Engineer: The target is a colicin transporter from Enterobacteriaceae, possibly one domain of it: MKLSPKAAIEVCEEATRRGIFISVIEAGYWHNPGFQTDMHHRWDSKTRLEREGNFKKNNELAIENIDEDTSEGYTAFIITIVNI

The starting minibinder is: MKVEILDIYKLDEDGRYPAAVVKIGDFILEIELDVRNPKPFALPDYENNYIDPENAVELFKALTAAHDEIVAGRTSYKAILELKGKVLEVDLN

Modelled complex:
Amino acid sequence: MKLSPKAAIEVCEEATRRGIFISVIEAGYWHNPGFQTDMHHRWDSKTRLEREGNFKKNNELAIENIDEDTSEGYTAFIITIVNI
Amino acid sequence: MKVEILDIYKLDEDGRYPAAVVKIGDFILEIELDVRNPKPFALPDYENNYIDPENAVELFKALTAAHDEIVAGRTSYKAILELKGKVLEVDLN
């Protein structure tokens, strides 16, 4: 799924409600049609938070990353989850 | 909700990494699997779908439920391949 910024945030919020970790977020551009990835704009979960099972804090950081990237002009996100 | 398994194929020669092409409503999506470590999966699409908020949570729920059903008790490509053409009934609660 190539997620719009709002859609990506809602997925992160639902993952938190389900106790699911957001592991990777890749940011890019949707050109209607077509996804262009920016390969150096990737967010990874924090190893310490994964070890501690702190999905709430981890997924808050994921949302902060999506907001930051959106303010920089990224329009589409790919999300990888862990431990479903 | 119904998740139709349209296709199953392997991404690698040994069949460790199956892919399941699924239909959920009007969306065709691909679930990438690891039969040895089924924990992580990317939420990719098969047809380059751009997902707006109104569909995102329902698709997320359906994909996670389908993934769990597909990997449940199946540790080989052959076992997963038996699902090709079947319809899963999943709960989005």

Where do they meet?

Analyst: The binder's fourth strand pairs with the target's backbone at Met1, Ile79 and Ile81. The next loop follows target Lys2 to Ser4, and the binder's helix lies along the target's helix from Lys6 to Arg18. These complexes are models, so structures and outcomes alike are computed, not measured. Each round mutates the template, the best binder so far.

Engineer: What comes of arginine in place of Ala42, glutamine in place of Asn49, valine in place of Ile51 and glutamate in place of Asp52?

Analyst: Predicted affinity rises, making this the template. Arg42 forms a salt bridge with target Glu26, and Glu52 hydrogen-bonds to target Ser4. Val51 still rests against target Met1 and Leu3, while Gln49 loses a backbone bond to target Lys2. The new charge pair plausibly helps, though no mutation is isolated.

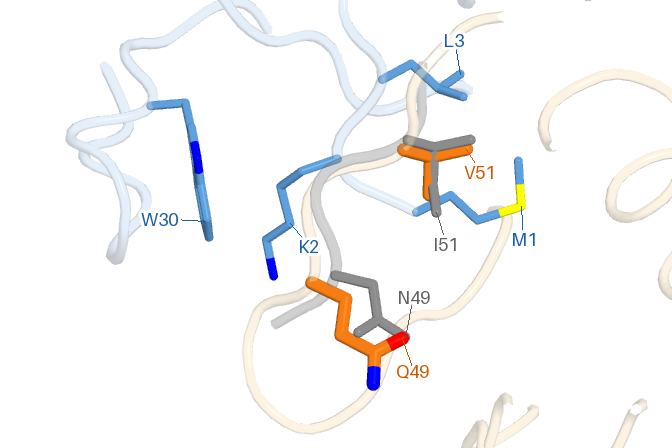
Valine in place of Ile51 and glutamine in place of Asn49 (old side chains gray, new orange), with target Met1, Lys2, Leu3 and Trp30 in blue. The close-ups each come from a single predicted structure, whose polar contacts are dashed; the text counts only contacts that most of the models share.

Engineer: And glutamine in place of Tyr17, with valine in place of both Phe41 and Thr64?

Analyst: Predicted affinity falls, so the template stays. Val64 gains packing against target Ile20, but Val41 loses the backbone bond and packing with target Ile81, perhaps loosening the strand pairing. Position 17 has no lasting contact either way.

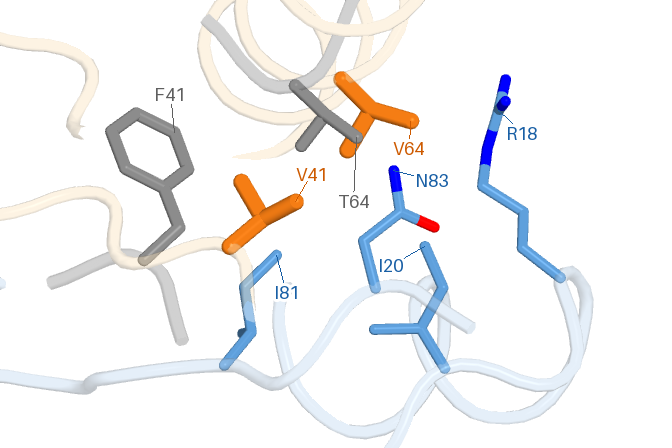
Valine in place of Phe41 and Thr64, near target Ile20, Ile81 and Asn83.

Engineer: What about lysine in place of Pro40, alanine in place of Pro53 and asparagine in place of His67?

Analyst: Predicted affinity rises sharply, and all three carry forward. Lys40 lies against target Thr80 and Val82, which proline only grazes, and binder Lys39 gains a backbone bond to target Asn83. Proline lacks an amide hydrogen and fits strands poorly, so its removal may improve pairing. Ala53 keeps target Lys6 but releases Ala7; position 67 stays off the interface.

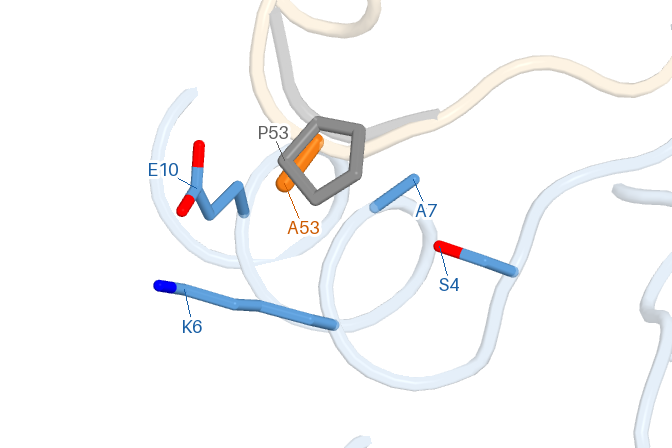
Alanine in place of Pro53, beside target Lys6 and Ala7.

Engineer: Aspartate in place of Glu47, histidine in place of Ala53 and tyrosine in place of Lys61?

Analyst: Predicted affinity falls steeply. Asp47 loses a backbone hydrogen bond to target Lys2, and Tyr61 shifts from target Glu14 to Arg18. His53 still touches target Lys6. Removing the positive charge near target Arg18 sounds helpful, but any benefit appears outweighed.

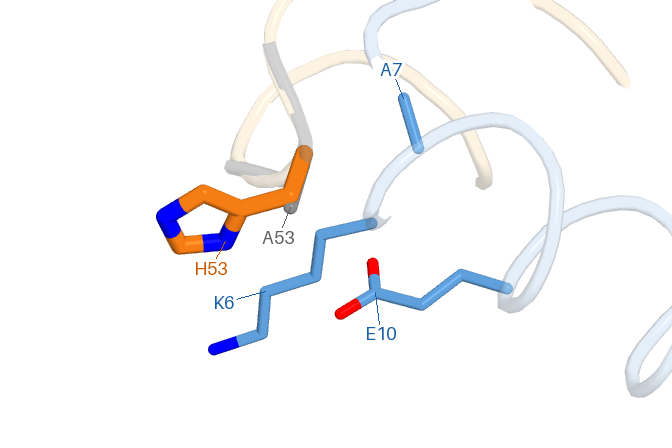
Histidine in place of Ala53, with target Lys6, Ala7 and Glu10.

Engineer: How about leucine in place of Arg42, tryptophan in place of Asp45 and serine in place of Gln49?

Analyst: There is a large fall in predicted affinity. Leu42 and Trp45 retain some packing, but the salt bridges to target Glu26 and Lys2 vanish. Hydrophobic contact seems a poor substitute for those charge pairs.

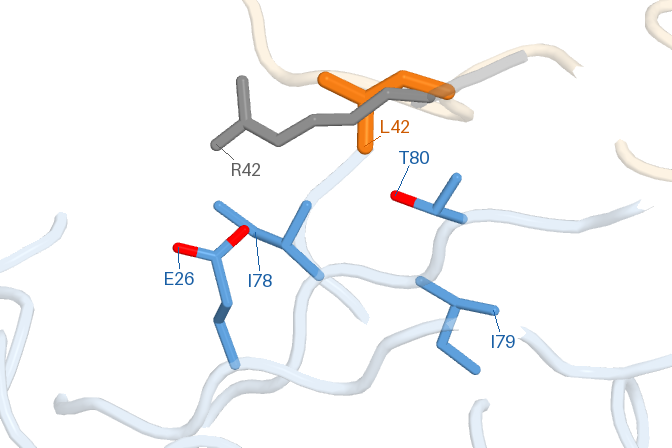
Leucine in place of Arg42, near target Glu26, Ile78 and Thr80.

Engineer: Methionine in place of Leu29, asparagine in place of Ala56 and glutamine in place of Leu63?

Analyst: Predicted affinity falls a long way. Met29 loses target Met1, which now has polar Gln63 against it. Asn56 adds a hydrogen bond to target Ala7's backbone, but that may not repay the cost of putting amides in nonpolar surroundings.

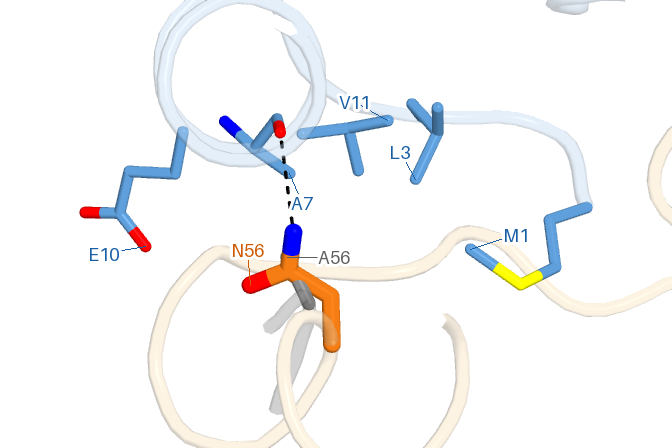
Asparagine in place of Ala56, among target Leu3, Ala7 and Val11.

Engineer: What follows from glutamate in place of Lys39, asparagine in place of Asp45 and aspartate in place of Glu52?

Analyst: A steep fall in predicted affinity. Glu39 keeps its contacts with target Asn83, and Asp52 bonds to target Ser4. The visible loss is at Asn45, where a neutral hydrogen bond replaces the salt bridge to target Lys2, suggesting that the charge matters.

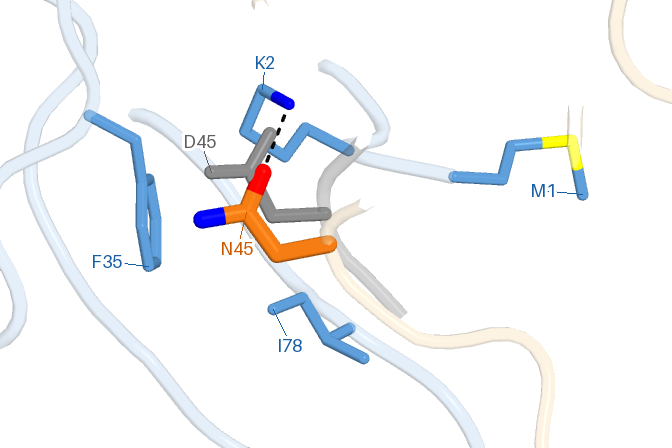
Asparagine in place of Asp45, beside target Lys2 and Phe35.

Engineer: Leucine in place of Phe41, tyrosine in place of Arg42 and tryptophan in place of Phe60?

Analyst: Predicted affinity falls heavily. Leu41 holds target Ile81, and Trp60 extends to target Met1 and Arg18. However, Tyr42 loses the bridge to target Glu26, and binder Leu43 its backbone bond to target Ile79. The bulkier rings may disturb the strand pairing.

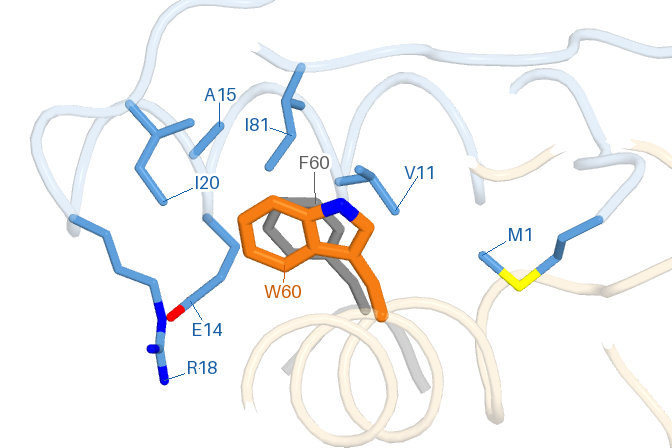
Tryptophan in place of Phe60, among target Met1, Val11, Arg18 and Ile81.

Engineer: And a round with tryptophan in place of Leu43, methionine in place of Asp45 and histidine in place of Phe60?

Analyst: Predicted affinity falls drastically. The binder cannot be placed reliably, so its contacts are unknown. Crowding near target Met1, a lost charge and a more polar ring at 60 could all contribute.

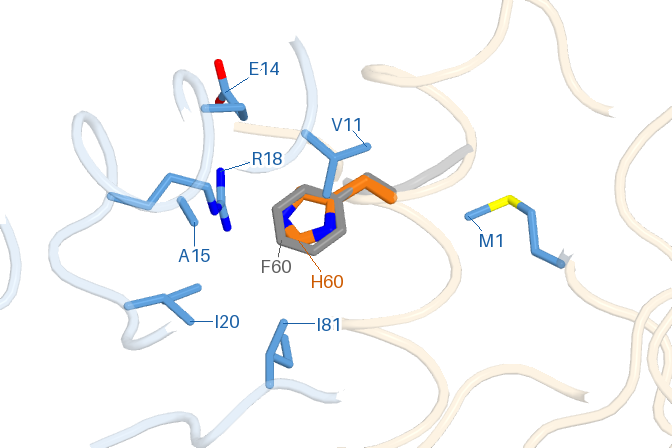
Histidine in place of Phe60, with target Val11, Ala15, Ile20 and Ile81.

Engineer: Asparagine in place of Leu43, arginine in place of Gln49 and alanine in place of Lys61?

Analyst: Predicted affinity falls far below the template's. Asn43 hydrogen-bonds to target Met1 but loses leucine's packing there and the backbone bond to target Ile79. Arg49 gives up a bond to target Lys2, and Ala61 no longer reaches target Glu14. Lost packing is a likely cost.

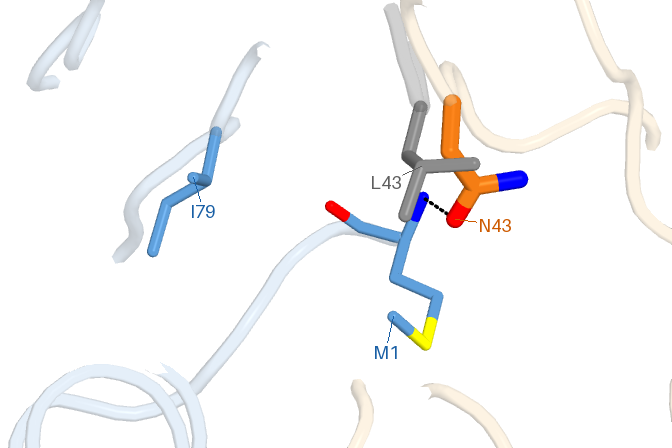
Asparagine in place of Leu43, near target Met1 and Ile79.

Engineer: What of phenylalanine in place of both Leu43 and Ala53, glutamate in place of Asp45 and leucine in place of Phe60?

Analyst: The fall in predicted affinity is large. Both new rings add contacts and Glu45 keeps the salt bridge, but Phe43 loses its backbone bond to target Met1. Leu60 retains only target Glu14, releasing Val11, Ala15, Ile20 and Ile81, which probably leaves that hydrophobic patch underfilled.

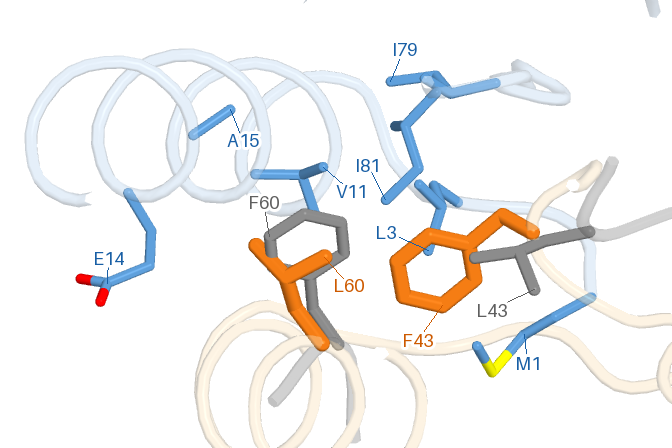
Leucine in place of Phe60 and phenylalanine in place of Leu43, with target Met1, Val11, Glu14 and Ile79.

Engineer: Phenylalanine in place of Asn48, glutamate in place of Gln49, glutamine in place of Glu52 and valine in place of Ala53?

Analyst: Predicted affinity falls sharply. Val53 adds target Ala7 and Glu10, Glu49 loses its bond to target Lys2, and the other two change little. Binder Leu29 and Asp45 slip off target Met1 and Phe35 respectively. These modest shifts hardly explain the size of the fall.

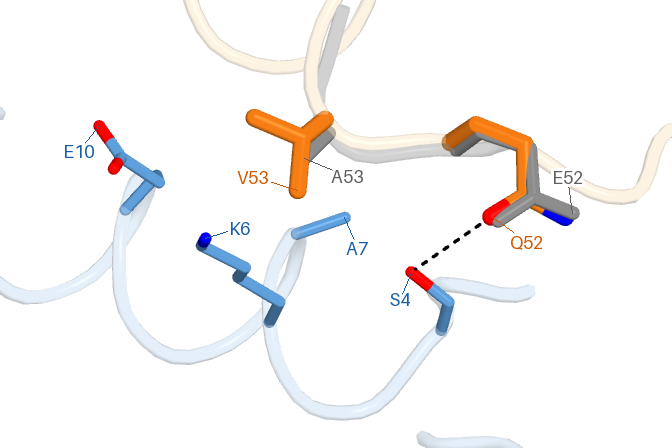
Valine in place of Ala53 and glutamine in place of Glu52, beside target Ser4, Lys6, Ala7 and Glu10.

Engineer: Isoleucine in place of Tyr46, methionine in place of Leu59, glycine in place of Asp68 and glutamate in place of Asn93?

Analyst: This round brings a heavy fall in predicted affinity. Met59 settles against target Met1, but Gly68 loses the hydrogen bond to target Asn83 and may destabilize the binder's helix. Positions 46 and 93 have little contact before or after.

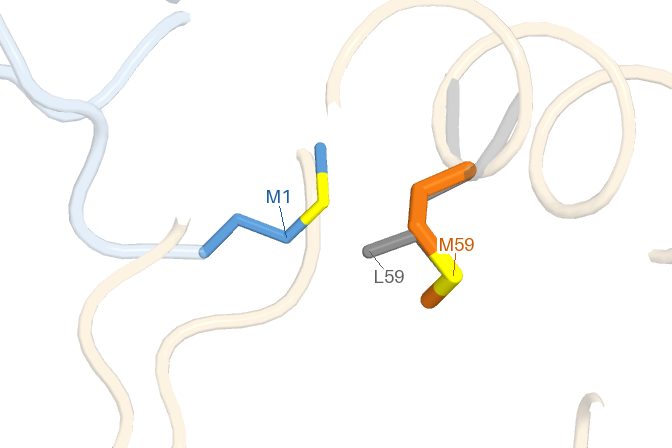
Methionine in place of Leu59, next to target Met1.

Engineer: How about histidine in place of Leu43, aspartate in place of Asn48 and leucine in place of Ala56?

Analyst: Predicted affinity falls greatly, with no dependable arrangement of the complex. Judging from the template, histidine may suit target Met1 poorly, and leucine may crowd target Ala7.

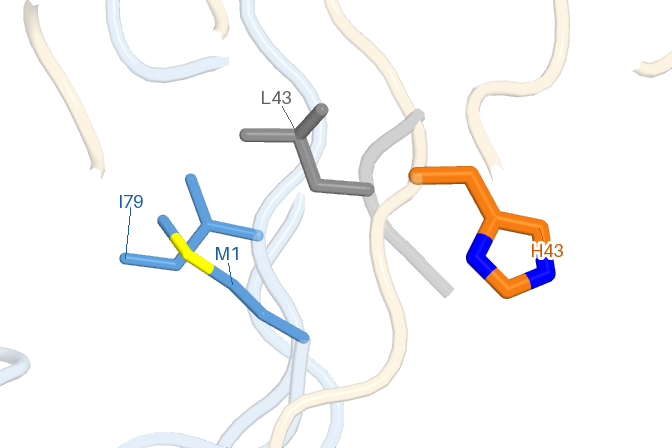
Histidine in place of Leu43, overlaid on the template's pose, with target Met1 and Ile79.

Engineer: Valine in place of both Phe41 and Thr64, with glycine in place of Pro44?

Analyst: Predicted affinity rises, giving a new template. Val64 meets target Ile20, and this time Val41 keeps its bond and packing with target Ile81. Gly44 preserves the backbone bond to target Met1, while binder Asn48 gains a hydrogen bond to target Trp30. The same valines appear in an earlier losing round, so context seems decisive: here Tyr17 remains and the strand's prolines are gone.

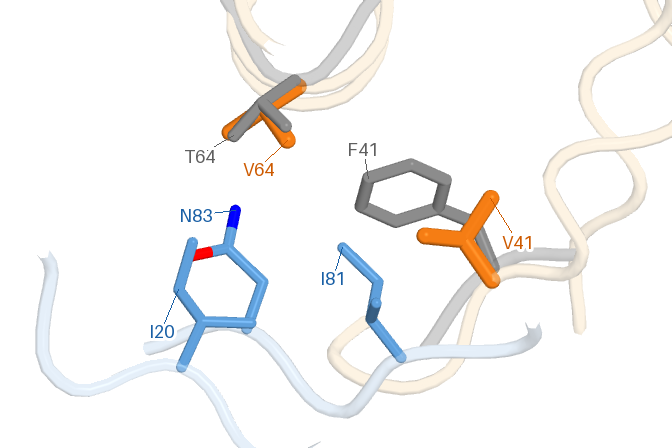
Valine in place of Phe41 and Thr64, beside target Ile20, Ile81 and Asn83.

Engineer: Phenylalanine in place of Lys40, glycine in place of Ala56, leucine in place of Phe60 and alanine in place of Leu92?

Analyst: Predicted affinity falls steeply. Each mutation sheds contact with the target: Phe40 loses Thr80, Gly56 loses Ala7, Ala92 loses Arg18, and Leu60 again leaves Val11, Ala15 and Ile20. The helices probably fit less snugly.

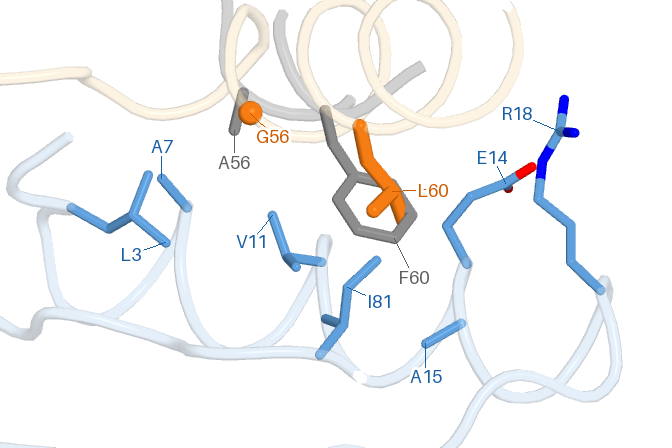
Leucine in place of Phe60 and glycine in place of Ala56, with target Ala7, Val11, Glu14 and Ile81.

Engineer: Which design is best overall?

Analyst: The template with Gly44, whose predicted affinity is far above the start's. It also carries Lys40, Val41, Arg42, Gln49, Val51, Glu52, Ala53, Val64 and Asn67: MKVEILDIYKLDEDGRYPAAVVKIGDFILEIELDVRNPKKVRLGDYENQYVEAENAVELFKALVAANDEIVAGRTSYKAILELKGKVLEVDLN

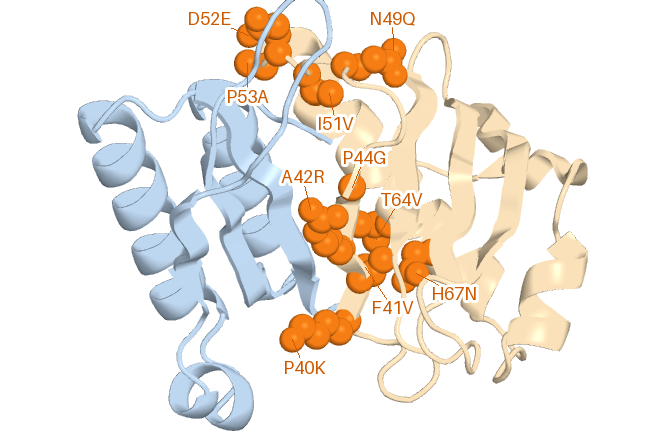
The final complex, target pale blue and binder pale orange, with side chains that differ from the start as orange spheres.

Engineer: So what does this target want?

Analyst: Mutations come in groups, so individual preferences are inferred. The predictions favor a proline-free strand at binder positions 40 to 44, with positive Arg42 facing target Glu26 and negative Asp45 facing target Lys2. They favor hydrophobic Leu29, Leu43, Val51 and Leu63 around target Met1, Phe60 against target Val11, Ala15, Ile20 and Ile81, and small alanines at 53 and 56. Binder Tyr50 contacts target Trp30 but is never varied. They disfavor neutralizing either salt bridge, putting polar groups in the hydrophobic patches, resizing Phe60, and adding bulk at the expense of backbone pairing.